Researcher: How does a minibinder hold a site made of an exposed strand edge, which needs backbone hydrogen bonds, and a helix mixing greasy and charged side chains? The target is an AsnC/Lrp ligand-binding domain protein from Chloroflexota.

Target: MKAYVLVVANPGATKAVYAALSEVKGVTACHEVMGPYDIVAEIDVEDLADVPPILSDHIRTIPGVESTTSLVTFPE

Starting binder: SPASAAFGKAPRIVDDNGKIVAAFHMSKEGNMTREQAIENVRETYRALGASEEEIERLAKYLAENAPEDMTDEEAFELIIEFVEKEQ

Modelled complex:
Amino acid sequence: MKAYVLVVANPGATKAVYAALSEVKGVTACHEVMGPYDIVAEIDVEDLADVPPILSDHIRTIPGVESTTSLVTFPE
Amino acid sequence: SPASAAFGKAPRIVDDNGKIVAAFHMSKEGNMTREQAIENVRETYRALGASEEEIERLAKYLAENAPEDMTDEEAFELIIEFVEKEQ
């Protein structure tokens, strides 16, 4: 199961946030992007209910994270 | 790629096959009232291109099932429950 986390970082914080996101358990990929978001993180989980605790405890708490929007996809 | 889809255009709340996608925007406070959670889902899902009908079903679910106050985590868990039941 996958979630995509669209991250906005504070000015000048993108690389530090990217490095910290890459260390979060369950995060399998991070991409620096252009547009309204700075980073897209991919999270692999066994259960979709595991995603909210990762966001609140491990991603939102990263210094320099301004906001997150999560998208959860269903397997076919 | 999923990164390209998220960057160039937001995934729809209903994908190309009509499946519902759970989505949530974390608040600055980390918590919200039931009314704030309803407004949060309206704003977030509307921005993702969900139909007003889909949005209102989720809003009704929150109105009937959410506590008066909750954490962002609890709010997102309710959205996931709704989406799973709709499958």

Modeller: The binder pairs a strand with target residues Thr68 to Val72 and lays a helix across target Pro52. All structures and outcomes here come from computation, not experiment. Each candidate is compared with the parent, the best design so far. Mutated residues are the binder's, and the partners they touch are the target's.

Researcher: Take Ser27 to Arg, Glu77 to Pro and Glu84 to Lys. Ser27's backbone hydrogen-bonds to Arg60, Glu77 rests on Pro52, and Glu84 lies near the like-charged Asp47.

Modeller: The candidate ranks worse. It has no reliable docked position, so the contacts cannot single out a cause.

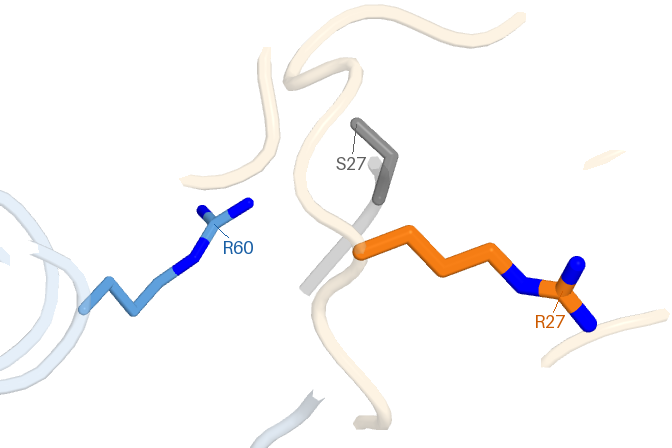
Ser27 to Arg beside target Arg60, with the old side chain gray, the new one orange and target residues blue. Dashes in these pictures mark polar contacts in a single prediction; the discussion ignores those that don't recur across predictions.

Researcher: And Glu77 to Pro alone, at that Pro52 contact?

Modeller: The modelled interface deteriorates, again without a dependable pose. Proline lacks a backbone NH and probably distorts the binder's helix.

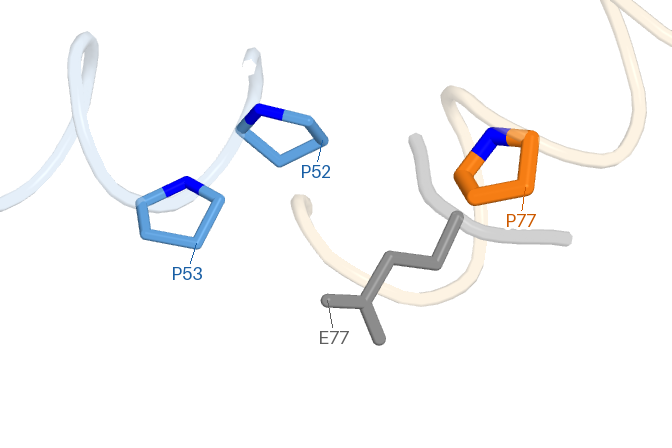
Glu77 to Pro with target Pro52 and Pro53.

Researcher: What about Ala3 to Glu, Lys9 to Leu and Glu84 to Lys? Ala3 grazes Val40, Lys9 has no steady partner, and Glu84 sits near Asp47.

Modeller: Computed binding goes up, and this becomes the parent. Glu3 has no lasting contact, Leu9 leans on Tyr37, and Lys84 forms a salt bridge with Asp47. Binder Asn17 also gains a hydrogen bond to Tyr4, and binder Phe76 reaches Val51. Turning repulsion into attraction plausibly helps, though the mutations share the credit.

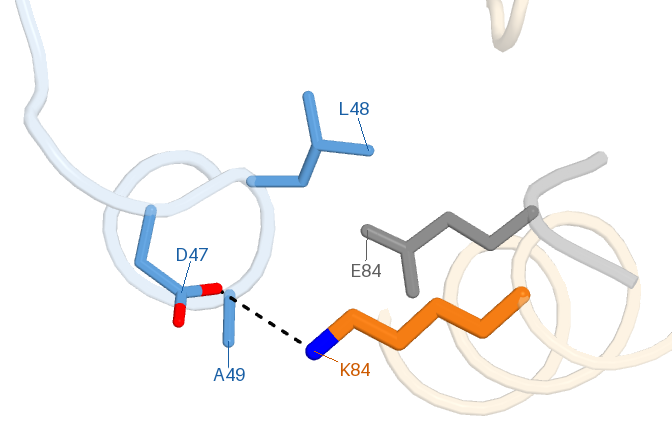
Glu84 to Lys with target Asp47, Leu48 and Ala49.

Researcher: Next are Leu9 to Lys, Ser27 to Arg and Glu73 to Asp. Leu9 touches Tyr37, and Ser27 now only brushes Arg60, Glu66 and Ser67. Glu73 lies over Pro52, Pro53 and Ser56, hydrogen-bonding to Ser56 close to Asp57.

Modeller: This ranks far worse, with no trustworthy placement. The shorter Asp might lose its reach across the target helix, but nothing here isolates it.

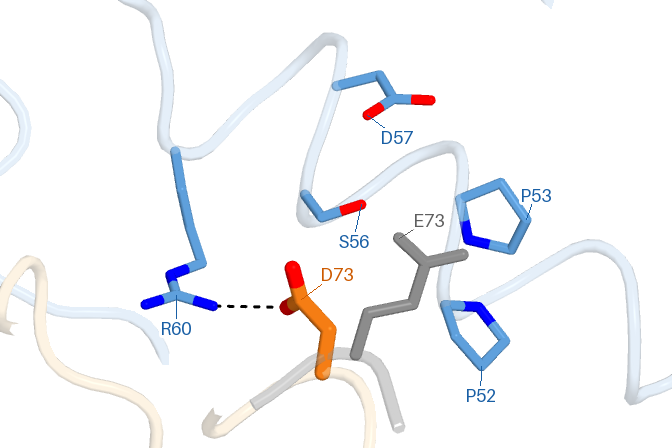
Glu73 to Asp with target Pro52, Pro53, Ser56, Asp57 and Arg60.

Researcher: How does Glu77 to Pro fare in this parent, where Glu77 still meets Pro52?

Modeller: It is predicted to bind far worse, and its docking is uncertain. Helix strain is again the likely reason.

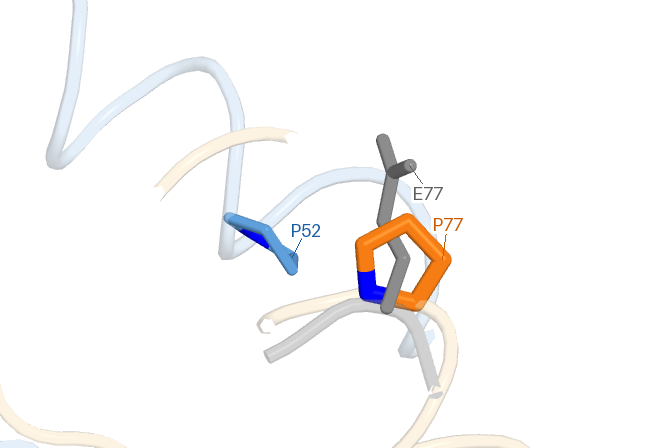
Glu77 to Pro, laid onto the parent's pose, beside target Pro52.

Researcher: Consider Leu9 to Gln, Ala23 to Val and Asp72 to Ser. Leu9 contacts Tyr37, Ala23 skims Ser70 and Leu71, and Asp72 forms a salt bridge with Arg60.

Modeller: Computed binding goes down sharply, and no clear pose emerges. Serine cannot supply Asp72's charge, and valine might crowd the paired strands.

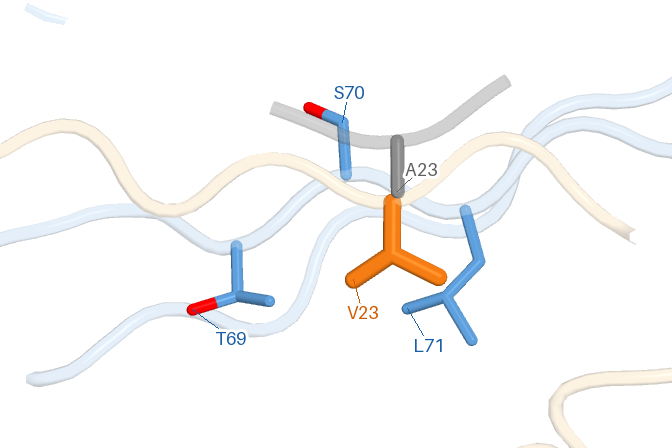
Ala23 to Val with target Thr69, Ser70 and Leu71.

Researcher: Along the strand, what of Lys19 to Ser, Val21 to Pro and Ala22 to Ile? Lys19 pairs its backbone with Phe74. The other two pair with and pack against Val72, and Val21 also touches target Leu48 and Phe74.

Modeller: The modelled interface deteriorates greatly, leaving no credible arrangement. Proline is the natural suspect, since it cannot donate a backbone hydrogen bond.

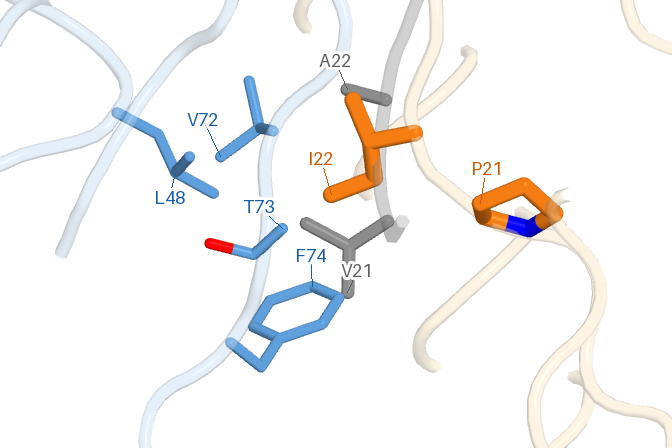
Ala22 to Ile and Val21 to Pro with target Leu48, Val72, Thr73 and Phe74.

Researcher: Then Leu9 to Val, binder Leu48 to Glu and Phe76 to Tyr? Leu9 meets Tyr37, Leu48 meets Leu71, and Phe76 nestles among Val51, Pro52, Leu55 and Ser70.

Modeller: That candidate ranks far worse and cannot be placed with confidence. Adding a charge and a hydroxyl at largely greasy contacts may be costly.

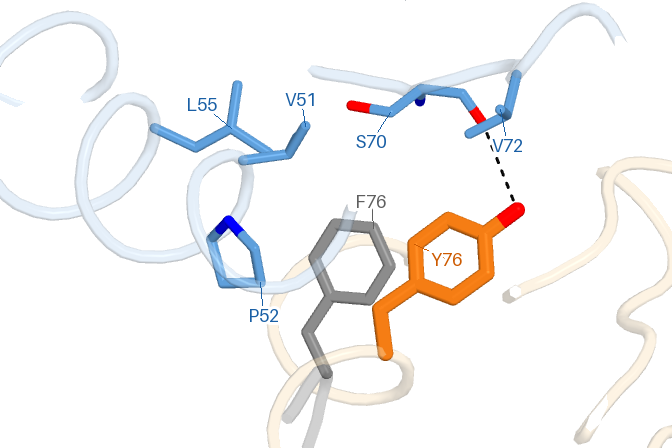
Phe76 to Tyr with target Val51, Pro52, Leu55, Ser70 and Val72.

Researcher: What happens with Ala22 to Lys and Met26 to Gln? Their backbones pair with Val72 and Thr68, and they pack against Val72 and Leu55, respectively.

Modeller: Predicted binding is far worse, with the pose unresolved. Both mutations put polar groups at hydrophobic contacts, which may explain it.

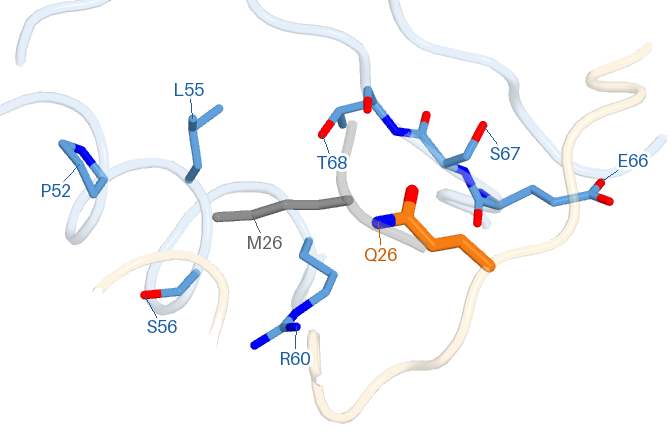
Met26 to Gln, laid onto the parent's pose, with target Pro52, Leu55, Ser56, Arg60 and Glu66 to Thr68.

Researcher: And Ala6 to Leu with His25 to Ile? Ala6 hardly reaches target Leu6, while His25 hydrogen-bonds to Thr69 and the backbone of Thr68.

Modeller: Computed binding goes down steeply, without a convincing complex. Isoleucine's side chain cannot make those hydrogen bonds, though Leu6 in the binder could also contribute.

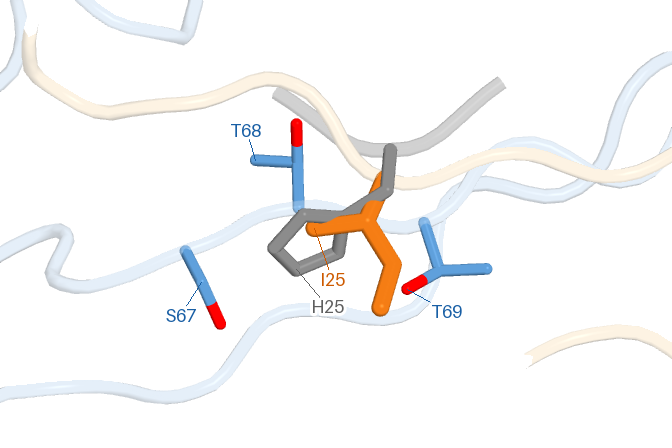
His25 to Ile with target Ser67, Thr68 and Thr69.

Researcher: Take Met26 to Asn, at the Leu55 contact, with Glu73 to Leu, at the two prolines and Ser56.

Modeller: It ranks worse. Asn26 keeps the backbone pairing with Thr68 but touches Arg60 instead of Leu55. Leu73 keeps the packing and removes the like charge near Asp57, but loses the Ser56 hydrogen bond. Either loss could matter.

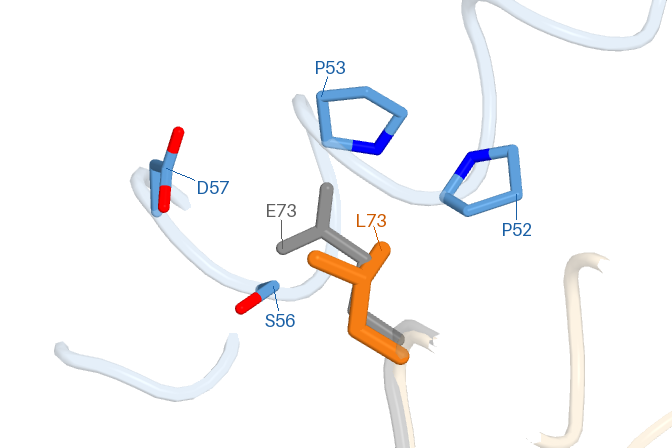
Glu73 to Leu with target Pro52, Pro53, Ser56 and Asp57.

Researcher: What about Leu9 to Lys and binder Leu48 to Val, which currently touch Tyr37 and Leu71?

Modeller: The modelled interface improves, making this the parent. The restored Lys9 gives up Tyr37, so that contact seems dispensable, and Val48 still meets Leu71. The contacts do not explain the gain.

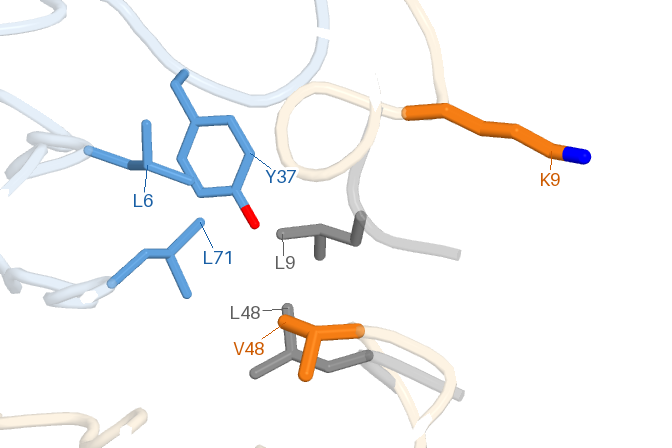
Leu48 to Val and Leu9 to Lys with target Leu6, Tyr37 and Leu71.

Researcher: Next come Phe24 to Ile, Met26 to Tyr and Glu73 to Asp. Phe24 pairs with Ser70, Met26 pairs with Thr68 and touches Leu55, and Glu73 spans the prolines and Ser56.

Modeller: This is predicted to bind far worse, and no firm pose appears. Tyrosine may fit Met26's space poorly, but the causes are entangled.

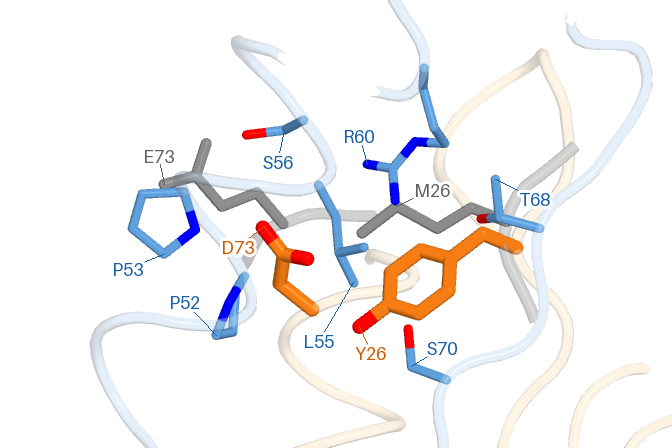
Met26 to Tyr and Glu73 to Asp with target Pro52, Pro53, Leu55, Ser56, Arg60, Thr68 and Ser70.

Researcher: And Ile20 to Ala, Val48 to Ile and Glu73 to Gln? Ile20 brushes Val72 and Thr73, Val48 touches Leu71, and Glu73 holds the prolines and Ser56.

Modeller: It ranks far worse. Ala20 remains marginal, Ile48 keeps Leu71, and Gln73 keeps both prolines and the hydrogen bond. Binder Val83 and Lys84 reach Phe74, but binder Lys19 and Val21 lose their backbone bonds to Phe74 and Val72. That frayed pairing is a plausible cause.

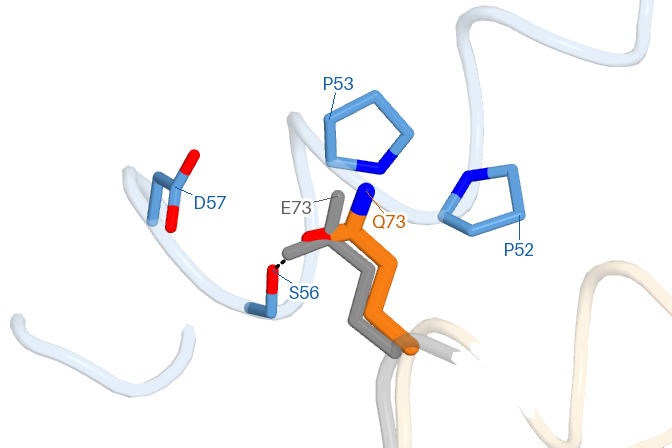
Glu73 to Gln with target Pro52, Pro53, Ser56 and Asp57.

Researcher: What does Glu73 to Asp do alone, at that same proline and Ser56 patch?

Modeller: Computed binding goes down. Asp73 still touches Ser56 and gains a salt bridge with Arg60, but loses both prolines and the hydrogen bond. Binder Phe76 also leaves Val72. The bridge, even with a new backbone bond from binder Lys28 to Glu66, apparently cannot compensate.

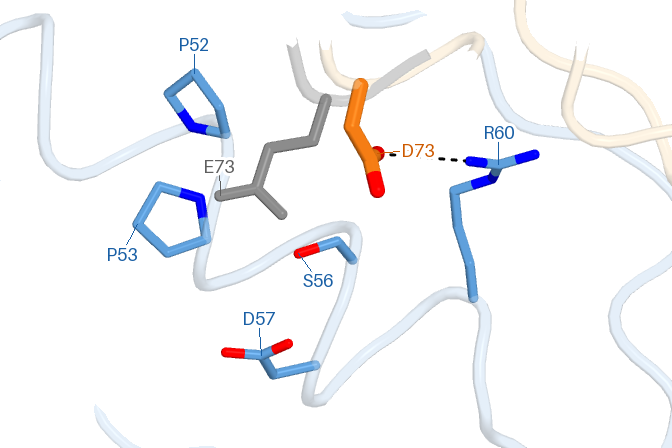
Glu73 to Asp with target Pro52, Pro53, Ser56, Asp57 and Arg60.

Researcher: How about Glu77 to Lys, where the side chain rests on Pro52?

Modeller: That ranks better and becomes the parent. Lys77 keeps Pro52, while binder Val21 gains Thr73 and binder Ile80 gains Val72. Lysine suits a helix and may ease repulsion from the target's acidic residues, though it forms no salt bridge.

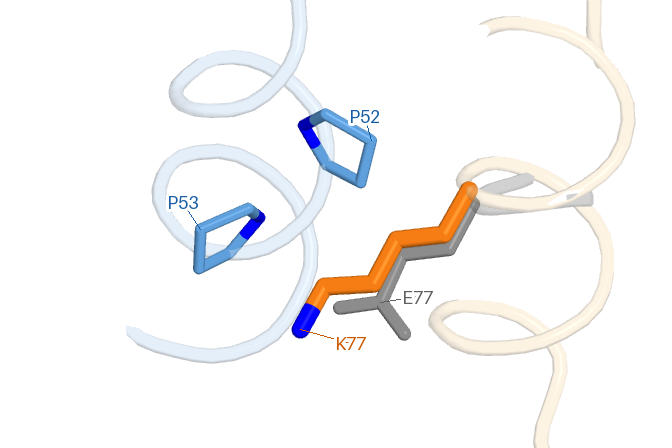
Glu77 to Lys with target Pro52 and Pro53.

Researcher: Now pair Ser27 to Arg, lightly touching Arg60, Glu66 and Ser67, with Glu73 to Asp, over the prolines and Ser56.

Modeller: The modelled interface deteriorates badly, with no reliable docking. Arginine near Arg60 might compound the cost of shortening Glu73.

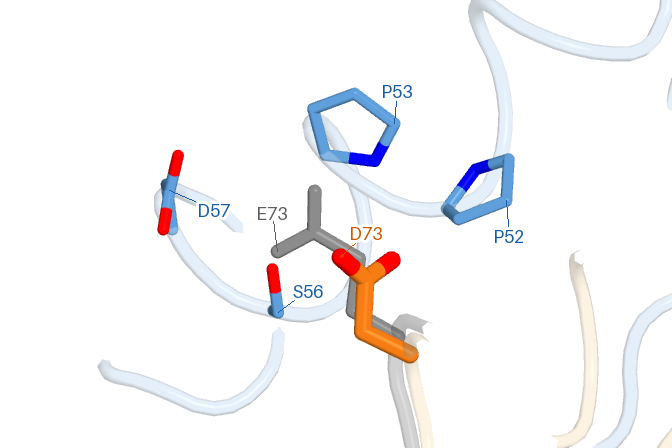
Glu73 to Asp with target Pro52, Pro53, Ser56 and Asp57.

Researcher: And Glu73 to Asn alone, replacing the Ser56 hydrogen-bond partner that lies near Asp57?

Modeller: It is predicted to bind far worse. Asn73 touches Pro52 and Ser56 but loses Pro53 and the hydrogen bond, and the new Val21 and Ile80 contacts vanish. Reach seems to matter more than removing the like charge.

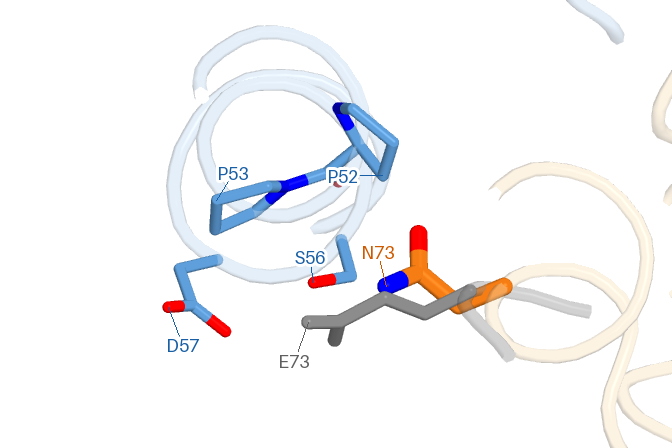
Glu73 to Asn with target Pro52, Pro53, Ser56 and Asp57.

Researcher: What of Ser27 to Arg, Glu73 to Asp and Lys77 to Pro? Ser27 grazes the Arg60 region, Glu73 covers the prolines and Ser56, and Lys77 meets Pro52.

Modeller: The candidate ranks far worse. Arg27's backbone bonds to Arg60, Asp73 again trades the prolines for an Arg60 salt bridge, and Pro77 still touches Pro52. Binder Phe76 and Ile80 both leave Val72, suggesting a less favorable seat for the helix.

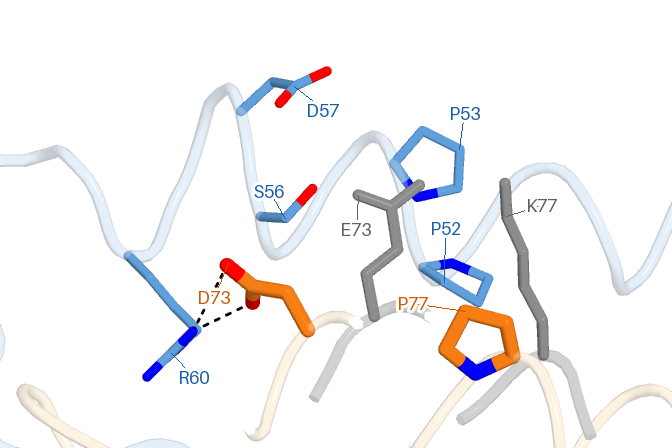
Glu73 to Asp and Lys77 to Pro with target Pro52, Pro53, Ser56, Asp57 and Arg60.

Researcher: Which design comes out on top?

Modeller: The one carrying Ala3 to Glu, Leu48 to Val, Glu77 to Lys and Glu84 to Lys. It ranks far better than the start, and its predicted interface is confident.

Final binder: SPESAAFGKAPRIVDDNGKIVAAFHMSKEGNMTREQAIENVRETYRAVGASEEEIERLAKYLAENAPEDMTDEEAFKLIIEFVKKEQ

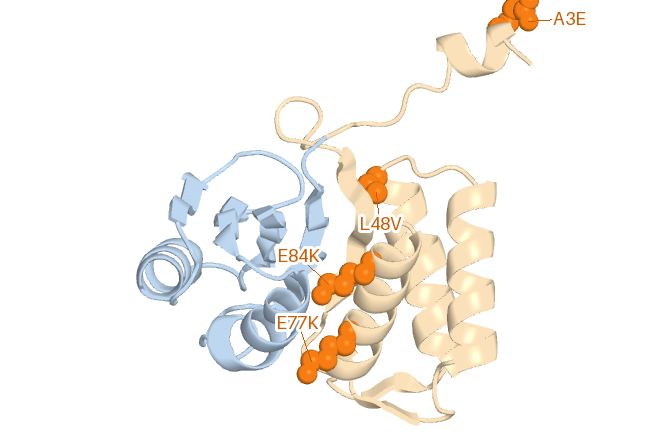
The whole final complex, target pale blue and binder pale orange, with side chains that differ from the start as orange spheres.

Researcher: So what does this target want?

Modeller: The predictions favor a binder strand, Lys19 to Met26, paired with target Thr68 to Phe74, with His25 hydrogen-bonding to the threonines at 68 and 69. They favor hydrophobic side chains at binder Val21, Met26, Val48, Phe76 and Ile80, covering target Leu48, Pro52, Leu55, Leu71 and Val72. Binder Glu73 reaches both prolines and Ser56, while binder Asp72 and Lys84 complement target Arg60 and Asp47. Lysine suits binder position 77.

They disfavor proline at 77 and shorter side chains at 73. Less certainly, because those mutations come in groups, they argue against proline in the strand, arginine at 27 and polar groups at the greasy contacts.